Scientist: The target is the bacterial co-chaperonin GroES: MKIRPLHDRVIVRRMEEEKTSSGGIVIPDTAAEKPIRGEVVAVGNGKILESGEVRALDVKVGDKVLFGKYSGTDVKVESEELLVMREDDIMAVLEG

The starting antibody Fv is: VH: QITLKESGPTLVKPTQTLTLTCTFSGFSLSDDGIIVSWIRQPPGKALEWLASIIKKNMKVYNPSLKSRLTVTKDTSKNQVVLTMTNMDPVDTATYYCARVEFNNFAYWGQGTLVTVSS VL: DIQMTQSPSSLSTSVGDRVTITCRASQDVGDGFAWYQQKPGKAPKLLIYDADSLQSGVASRFSGSGSGTDFTFTISSLQPEDVATYFCQQNTKTPDTFGQGTKLEIK

A model of the two together, with the target as the first chain:
Amino acid sequence: MKIRPLHDRVIVRRMEEEKTSSGGIVIPDTAAEKPIRGEVVAVGNGKILESGEVRALDVKVGDKVLFGKYSGTDVKVESEELLVMREDDIMAVLEG
Amino acid sequence: QITLKESGPTLVKPTQTLTLTCTFSGFSLSDDGIIVSWIRQPPGKALEWLASIIKKNMKVYNPSLKSRLTVTKDTSKNQVVLTMTNMDPVDTATYYCARVEFNNFAYWGQGTLVTVSS
Amino acid sequence: DIQMTQSPSSLSTSVGDRVTITCRASQDVGDGFAWYQQKPGKAPKLLIYDADSLQSGVASRFSGSGSGTDFTFTISSLQPEDVATYFCQQNTKTPDTFGQGTKLEIK
């Protein structure tokens, strides 16, 4: 079975926590939320704007992303745990 | 200096609605990055997270209690209010508000004991 | 919900002794894990966050370790003021859940 996100929704796989800090982004420990890392596995067709126009999402399959603890809804697809979230729940794309 | 203080009734009858207020000093709730939570502790038992207000004034509730809880924010008074309906003796606990940093409860109010008794 | 099981439930030991408390999560919580100290009649105080990071203003005799499901809290040399109940907490998945606590006493 395959899951397809609608509109501005994104499917994310939570990544293993990094054991070493080599080259990673550092978030101050006074920030309210601790970011979680994941990989985008599917993207919706785009956000429907108030005009009715569809804007493509800023994330793509394969992107490494940061998001918050309260973001997304857990789903299980063929024994794999994934997250369904909106594009707005994604804080950043890790590049490099 | 960041401080939080819970206020409200200390005795509530079964079936009544509890309303608690958390008042903040040393920071402003108008800052969208502030996360505030309510946690309770029944006497001699583990802490239980109840609810949080997070970014964009979004509310997150413990699923086991969601139908009974409402949390609201009043930025003009620098307050967060918890409402819990249909109180029962098992809800007797010390109620805390807390400010979250890095997903942890870094600052706590002193707590207020609420006894639910006929 | 993720269940947090602490061991032991109570502990009595001497000033200067090394104290070890363990906590097991029913599911993998990565390093989204904290330890709190609570003295009678007081609010909890955060000691350790991210499993092994010391909160600002907390004495260096306190430490934490572990990841995933098995976590350990250590006091390297027990002091009289460390008499309290200690709680573990996971904050990886909603709802946040807490251990039942370990009551620490000096004999």

Where do they meet?

Colleague: Mainly along the GroES loop from Ile27 to Lys34, and at Lys69 and Tyr70. HC and LC mark the antibody's heavy and light chains, each numbered sequentially; unmarked residues are the target's. All structures and binding effects here are computed, with no experimental test.

Scientist: LC Asp31 forms a salt bridge with Lys34. Is mutating aspartate 31 to serine likely to harm binding?

Colleague: No, it's predicted to be neutral. Serine hydrogen-bonds to Glu17, perhaps offsetting the lost bridge. The starting design remains our template, the best so far.

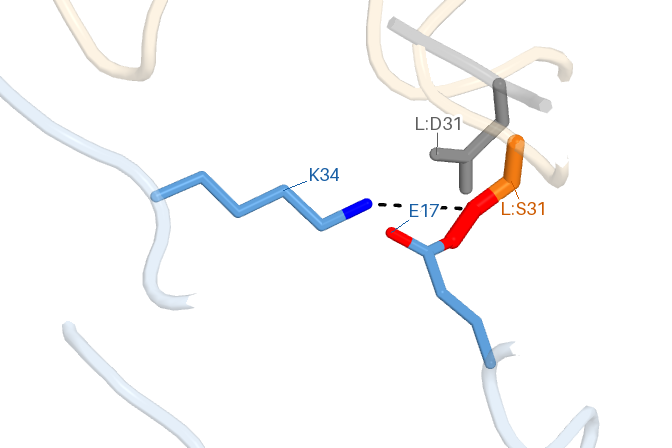
LC aspartate 31 to serine near Glu17 and Lys34, with the old side chain gray, the new orange and target residues blue. In every panel, a dashed line is a polar contact in that particular model; only those that persist from model to model count as bonds in the text.

Scientist: LC Asp50 lies against Lys34 and pairs with its charge. Would aspartate 50 to asparagine be worth keeping?

Colleague: Not especially; predicted binding barely changes, so the template stays. Asparagine still touches Lys34 and hydrogen-bonds to it, so a neutral polar partner may suffice.

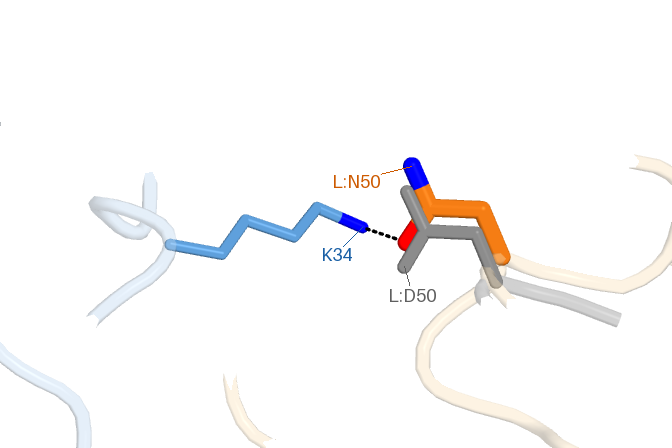
LC aspartate 50 to asparagine beside Lys34.

Scientist: LC Gly32 makes no consistent contact. Should I expect glycine 32 to phenylalanine to leave binding intact, or change it?

Colleague: Expect a large change for the better. The ring rests against Lys34 and Ile36, probably filling vacant space. LC Asp31 gains a backbone hydrogen bond with Lys34, and LC Thr92 bonds to Arg14, though its neighbours lose links to Lys69 and Glu81. This mutant becomes the template.

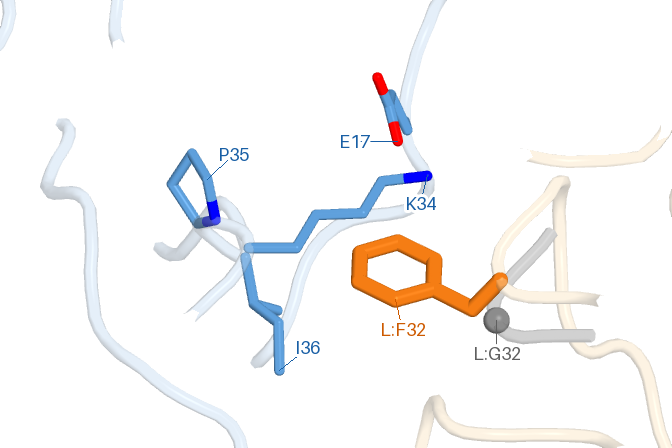
LC glycine 32 to phenylalanine among Glu17, Lys34, Pro35 and Ile36.

Scientist: LC Asp31 now bridges to both Lys19 and Lys34, but sits near the similarly charged Glu17. What's the verdict on aspartate 31 to tryptophan?

Colleague: Unfavourable, with much weaker predicted binding. Tryptophan touches all three but gives up the salt bridges and backbone bond, while LC Tyr49 loses Asp29. Bulk seems a poor substitute for polar bonds here.

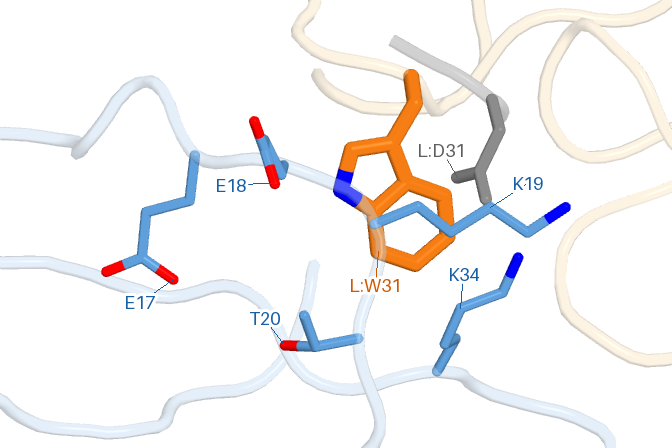
LC aspartate 31 to tryptophan near Glu17, Lys19 and Lys34.

Scientist: HC Phe102 nestles against Pro28, Asp29, Lys34 and Pro35, bonding backbone to backbone with Ala31 and Ala32. Gain, loss or no change from phenylalanine 102 to lysine?

Colleague: A large predicted loss. No reliable bound arrangement emerges, so I can only infer that a flexible, charged chain cannot replace the ring's broad surface.

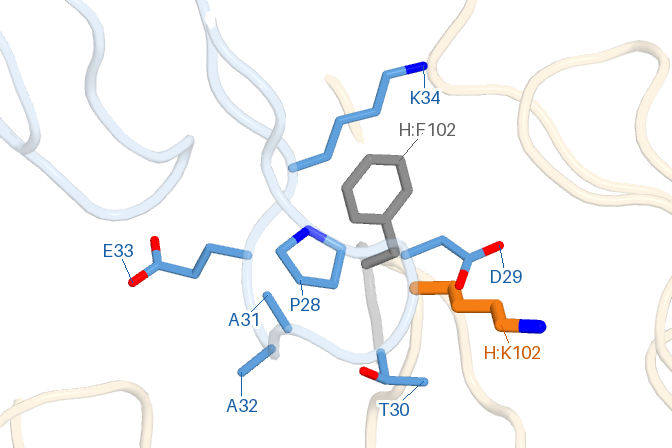
HC phenylalanine 102 to lysine, overlaid on the template's pose beside Pro28 through Lys34.

Scientist: Back to LC Asp50, the partner of Lys34. I wonder whether aspartate 50 to alanine makes a weaker binder.

Colleague: Yes, far weaker in the prediction, with no dependable placement. Alanine offers neither aspartate's salt bridge nor asparagine's hydrogen bond, suggesting that Lys34 needs a polar partner here.

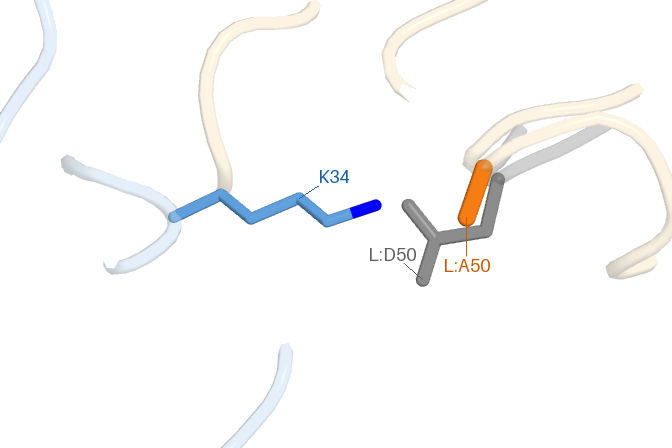
LC aspartate 50 to alanine, overlaid on the template's pose beside Lys34.

Scientist: LC Phe32 leans on Lys34 and Ile36. Is phenylalanine 32 to leucine likely to be harmful?

Colleague: Yes, it's predicted to be very harmful. The new contacts are uncertain, but being hydrophobic apparently isn't enough; leucine may lack the ring's reach and flat face.

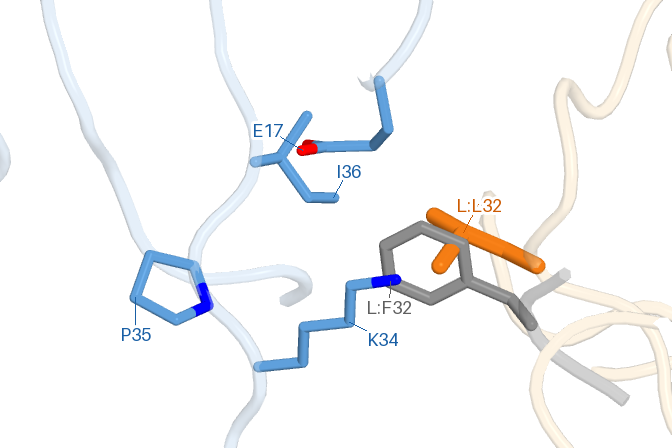
LC phenylalanine 32 to leucine near Lys34 and Ile36.

Scientist: LC Asp31 still pairs with Lys19 and Lys34. If aspartate 31 to leucine were adopted, would it be worth keeping?

Colleague: No, predicted binding declines sharply, and the complex cannot be placed confidently. With tryptophan also costly and serine tolerated on the earlier template, this position seems to prefer small polar residues.

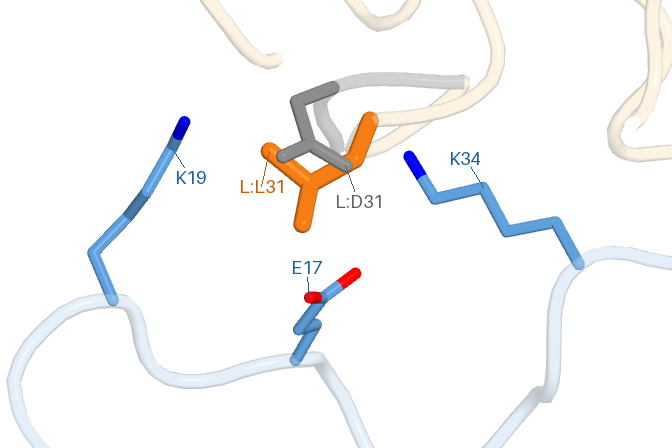
LC aspartate 31 to leucine, overlaid on the template's pose near Glu17, Lys19 and Lys34.

Scientist: HC Asn103 hydrogen-bonds to the backbones of Ala32 and Lys34, and touches Lys34 and Lys69. Should asparagine 103 to glutamine leave binding intact?

Colleague: Expect a change for the worse. Glutamine adds contact with Glu33 and a hydrogen bond to Tyr70, but drops the bond to Lys34's backbone, and LC Thr94 loses Tyr70. The extra carbon probably carries the amide past its partner.

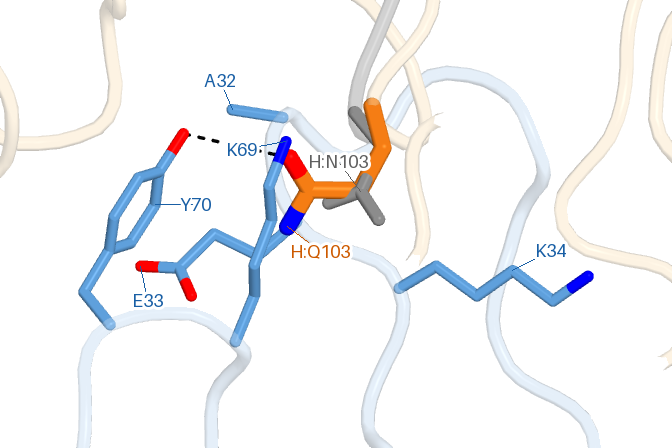
HC asparagine 103 to glutamine among Ala32, Glu33, Lys34, Lys69 and Tyr70.

Scientist: With HC Phe102 lying against the loop around Asp29, what's the verdict on phenylalanine 102 to glutamate?

Colleague: Unfavourable, with far weaker computed binding and no trustworthy pose. Both charges fare badly, so losing the ring is a likelier cause than repulsion from Asp29 alone.

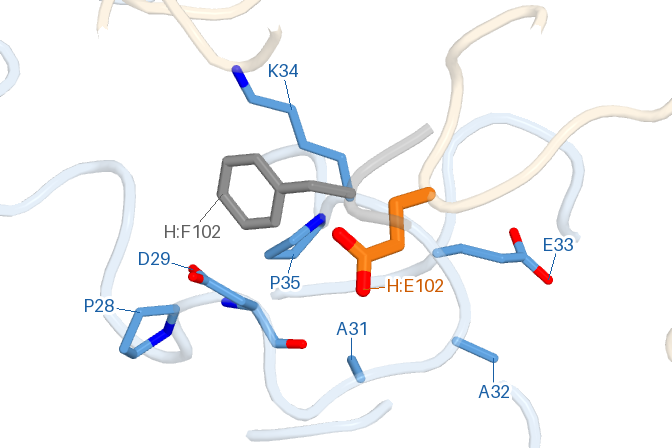
HC phenylalanine 102 to glutamate near Pro28, Asp29, Lys34 and Pro35.

Scientist: Against that same loop, gain, loss or no change from HC phenylalanine 102 to tryptophan?

Colleague: A predicted gain. Tryptophan keeps both backbone bonds and extends the packing to Ile27, Ala31 and Glu33, although LC Asp50 loses its packing against Lys34. The larger ring probably covers the loop more fully. This mutation joins the template.

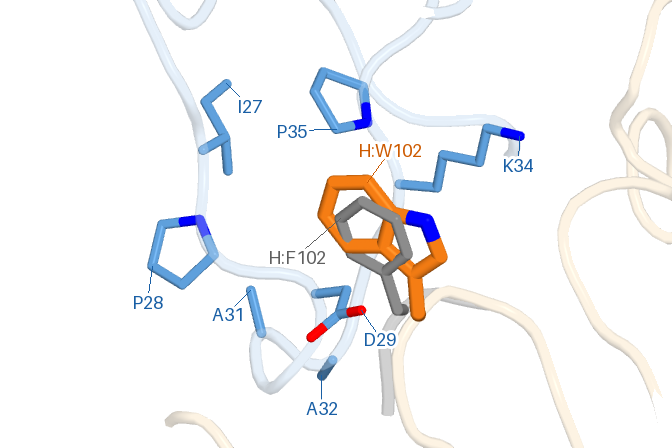
HC phenylalanine 102 to tryptophan near Ile27, Pro28, Asp29 and Lys34.

Scientist: LC Gly30 has no stable contact with GroES. Might you tell me whether glycine 30 to tyrosine makes a weaker binder?

Colleague: Not weaker; predicted to be stronger, in fact. Tyrosine lies against Arg14 and Glu16, and LC Asp50 regains its packing. The added surface plausibly outweighs a lost backbone bond between LC Thr92 and Arg14. This is now the template.

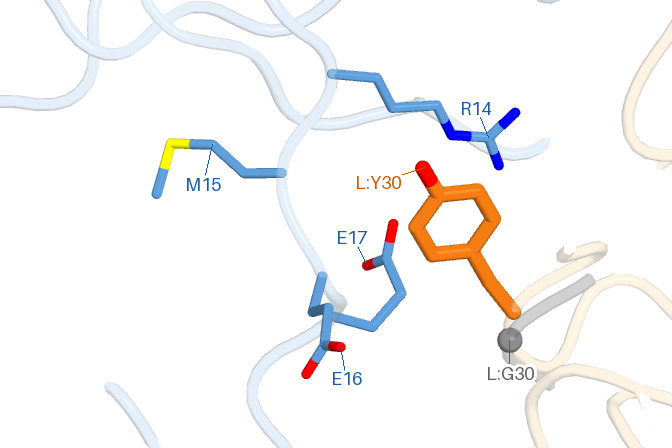
LC glycine 30 to tyrosine beside Arg14 through Glu17.

Scientist: Given those contacts with Arg14 and Glu16, is LC tyrosine 30 to arginine likely to hurt?

Colleague: Yes, modelled binding weakens. Arginine only grazes Met15, Glu16 and Glu17, and LC Phe32 loses a contact with Glu17. Nearby acidic residues apparently don't compensate for the missing ring.

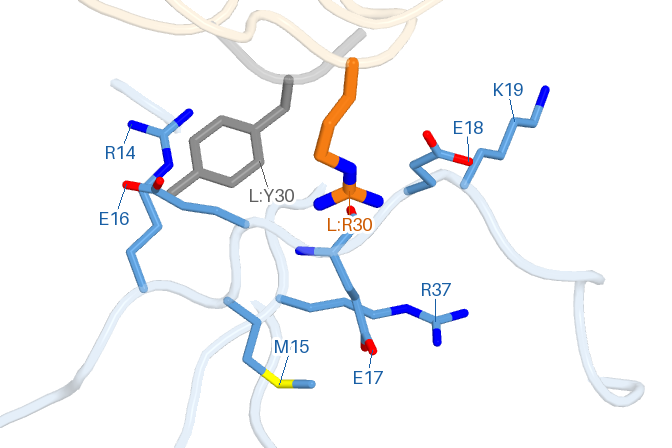
LC tyrosine 30 to arginine near Arg14, Met15, Glu16 and Glu17.

Scientist: HC Trp102 spans the loop from Ile27 to Pro35. Would tryptophan 102 to tyrosine be worth adopting?

Colleague: No, predicted binding declines. Tyrosine retains the backbone bonds but no longer packs against Ile27, Ala31, Glu33 or Pro35. Ring size seems to matter as well as aromatic character.

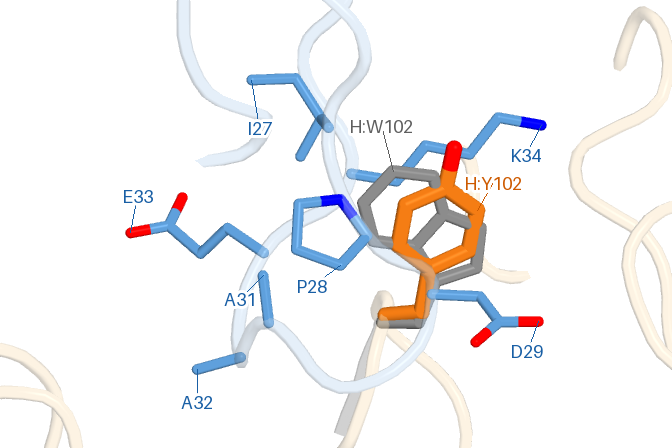
HC tryptophan 102 to tyrosine near Ile27, Pro28, Asp29 and Lys34.

Scientist: HC Ile54 touches Tyr70. Should I expect isoleucine 54 to valine to change binding?

Colleague: Expect it to stay about the same. Valine still reaches Tyr70, so the extra carbon looks dispensable. The template keeps isoleucine.

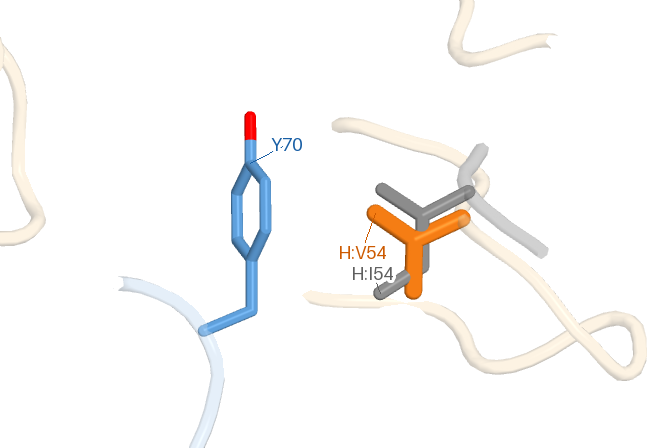
HC isoleucine 54 to valine beside Tyr70.

Scientist: HC Ser52 just brushes Tyr70. What's the verdict on serine 52 to lysine?

Colleague: Unfavourable, with weaker predicted binding. Lysine hydrogen-bonds to Tyr70 but brings positive charge close to Lys69. HC Asn103 loses contact with Lys69, and LC Thr94 with Tyr70, suggesting repulsion and crowding.

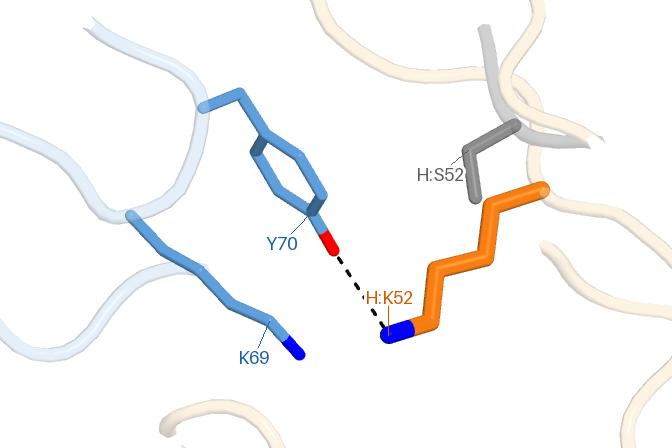
HC serine 52 to lysine beside Lys69 and Tyr70.

Scientist: Which design ranks best overall?

Colleague: The one combining LC glycine 32 to phenylalanine, HC phenylalanine 102 to tryptophan and LC glycine 30 to tyrosine: VH: QITLKESGPTLVKPTQTLTLTCTFSGFSLSDDGIIVSWIRQPPGKALEWLASIIKKNMKVYNPSLKSRLTVTKDTSKNQVVLTMTNMDPVDTATYYCARVEWNNFAYWGQGTLVTVSS VL: DIQMTQSPSSLSTSVGDRVTITCRASQDVYDFFAWYQQKPGKAPKLLIYDADSLQSGVASRFSGSGSGTDFTFTISSLQPEDVATYFCQQNTKTPDTFGQGTKLEIK

Its predicted binding is far better than the starting design's, with moderate confidence in the interface.

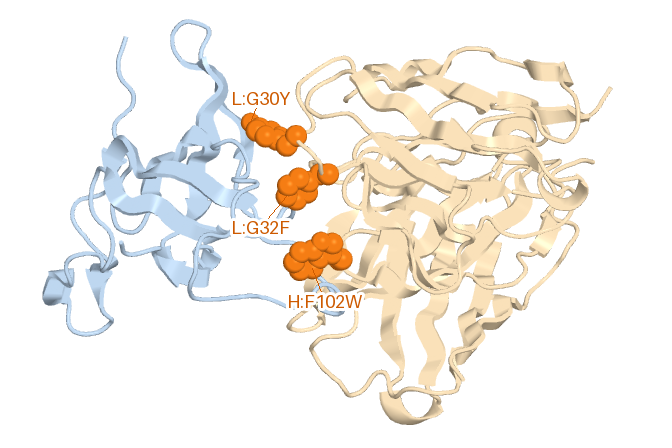
The whole final complex, with GroES pale blue, the antibody pale orange and side chains that differ from the start as orange spheres.

Scientist: So what does GroES want from a binder?

Colleague: The predictions favour three aromatic residues: HC Trp102 across the loop from Ile27 to Pro35, LC Phe32 against Lys34 and Ile36, and LC Tyr30 against Arg14 and Glu16. Around Lys34 they favour short polar side chains, namely LC Asp31, LC Asp50 and HC Asn103. Beside Tyr70, either isoleucine or valine serves at HC 54.

They argue against replacing those rings with charged or smaller residues, putting bulky hydrophobic groups at LC 31, stripping the polar group from LC 50, lengthening HC 103, or placing positive charge at HC 52 near Lys69.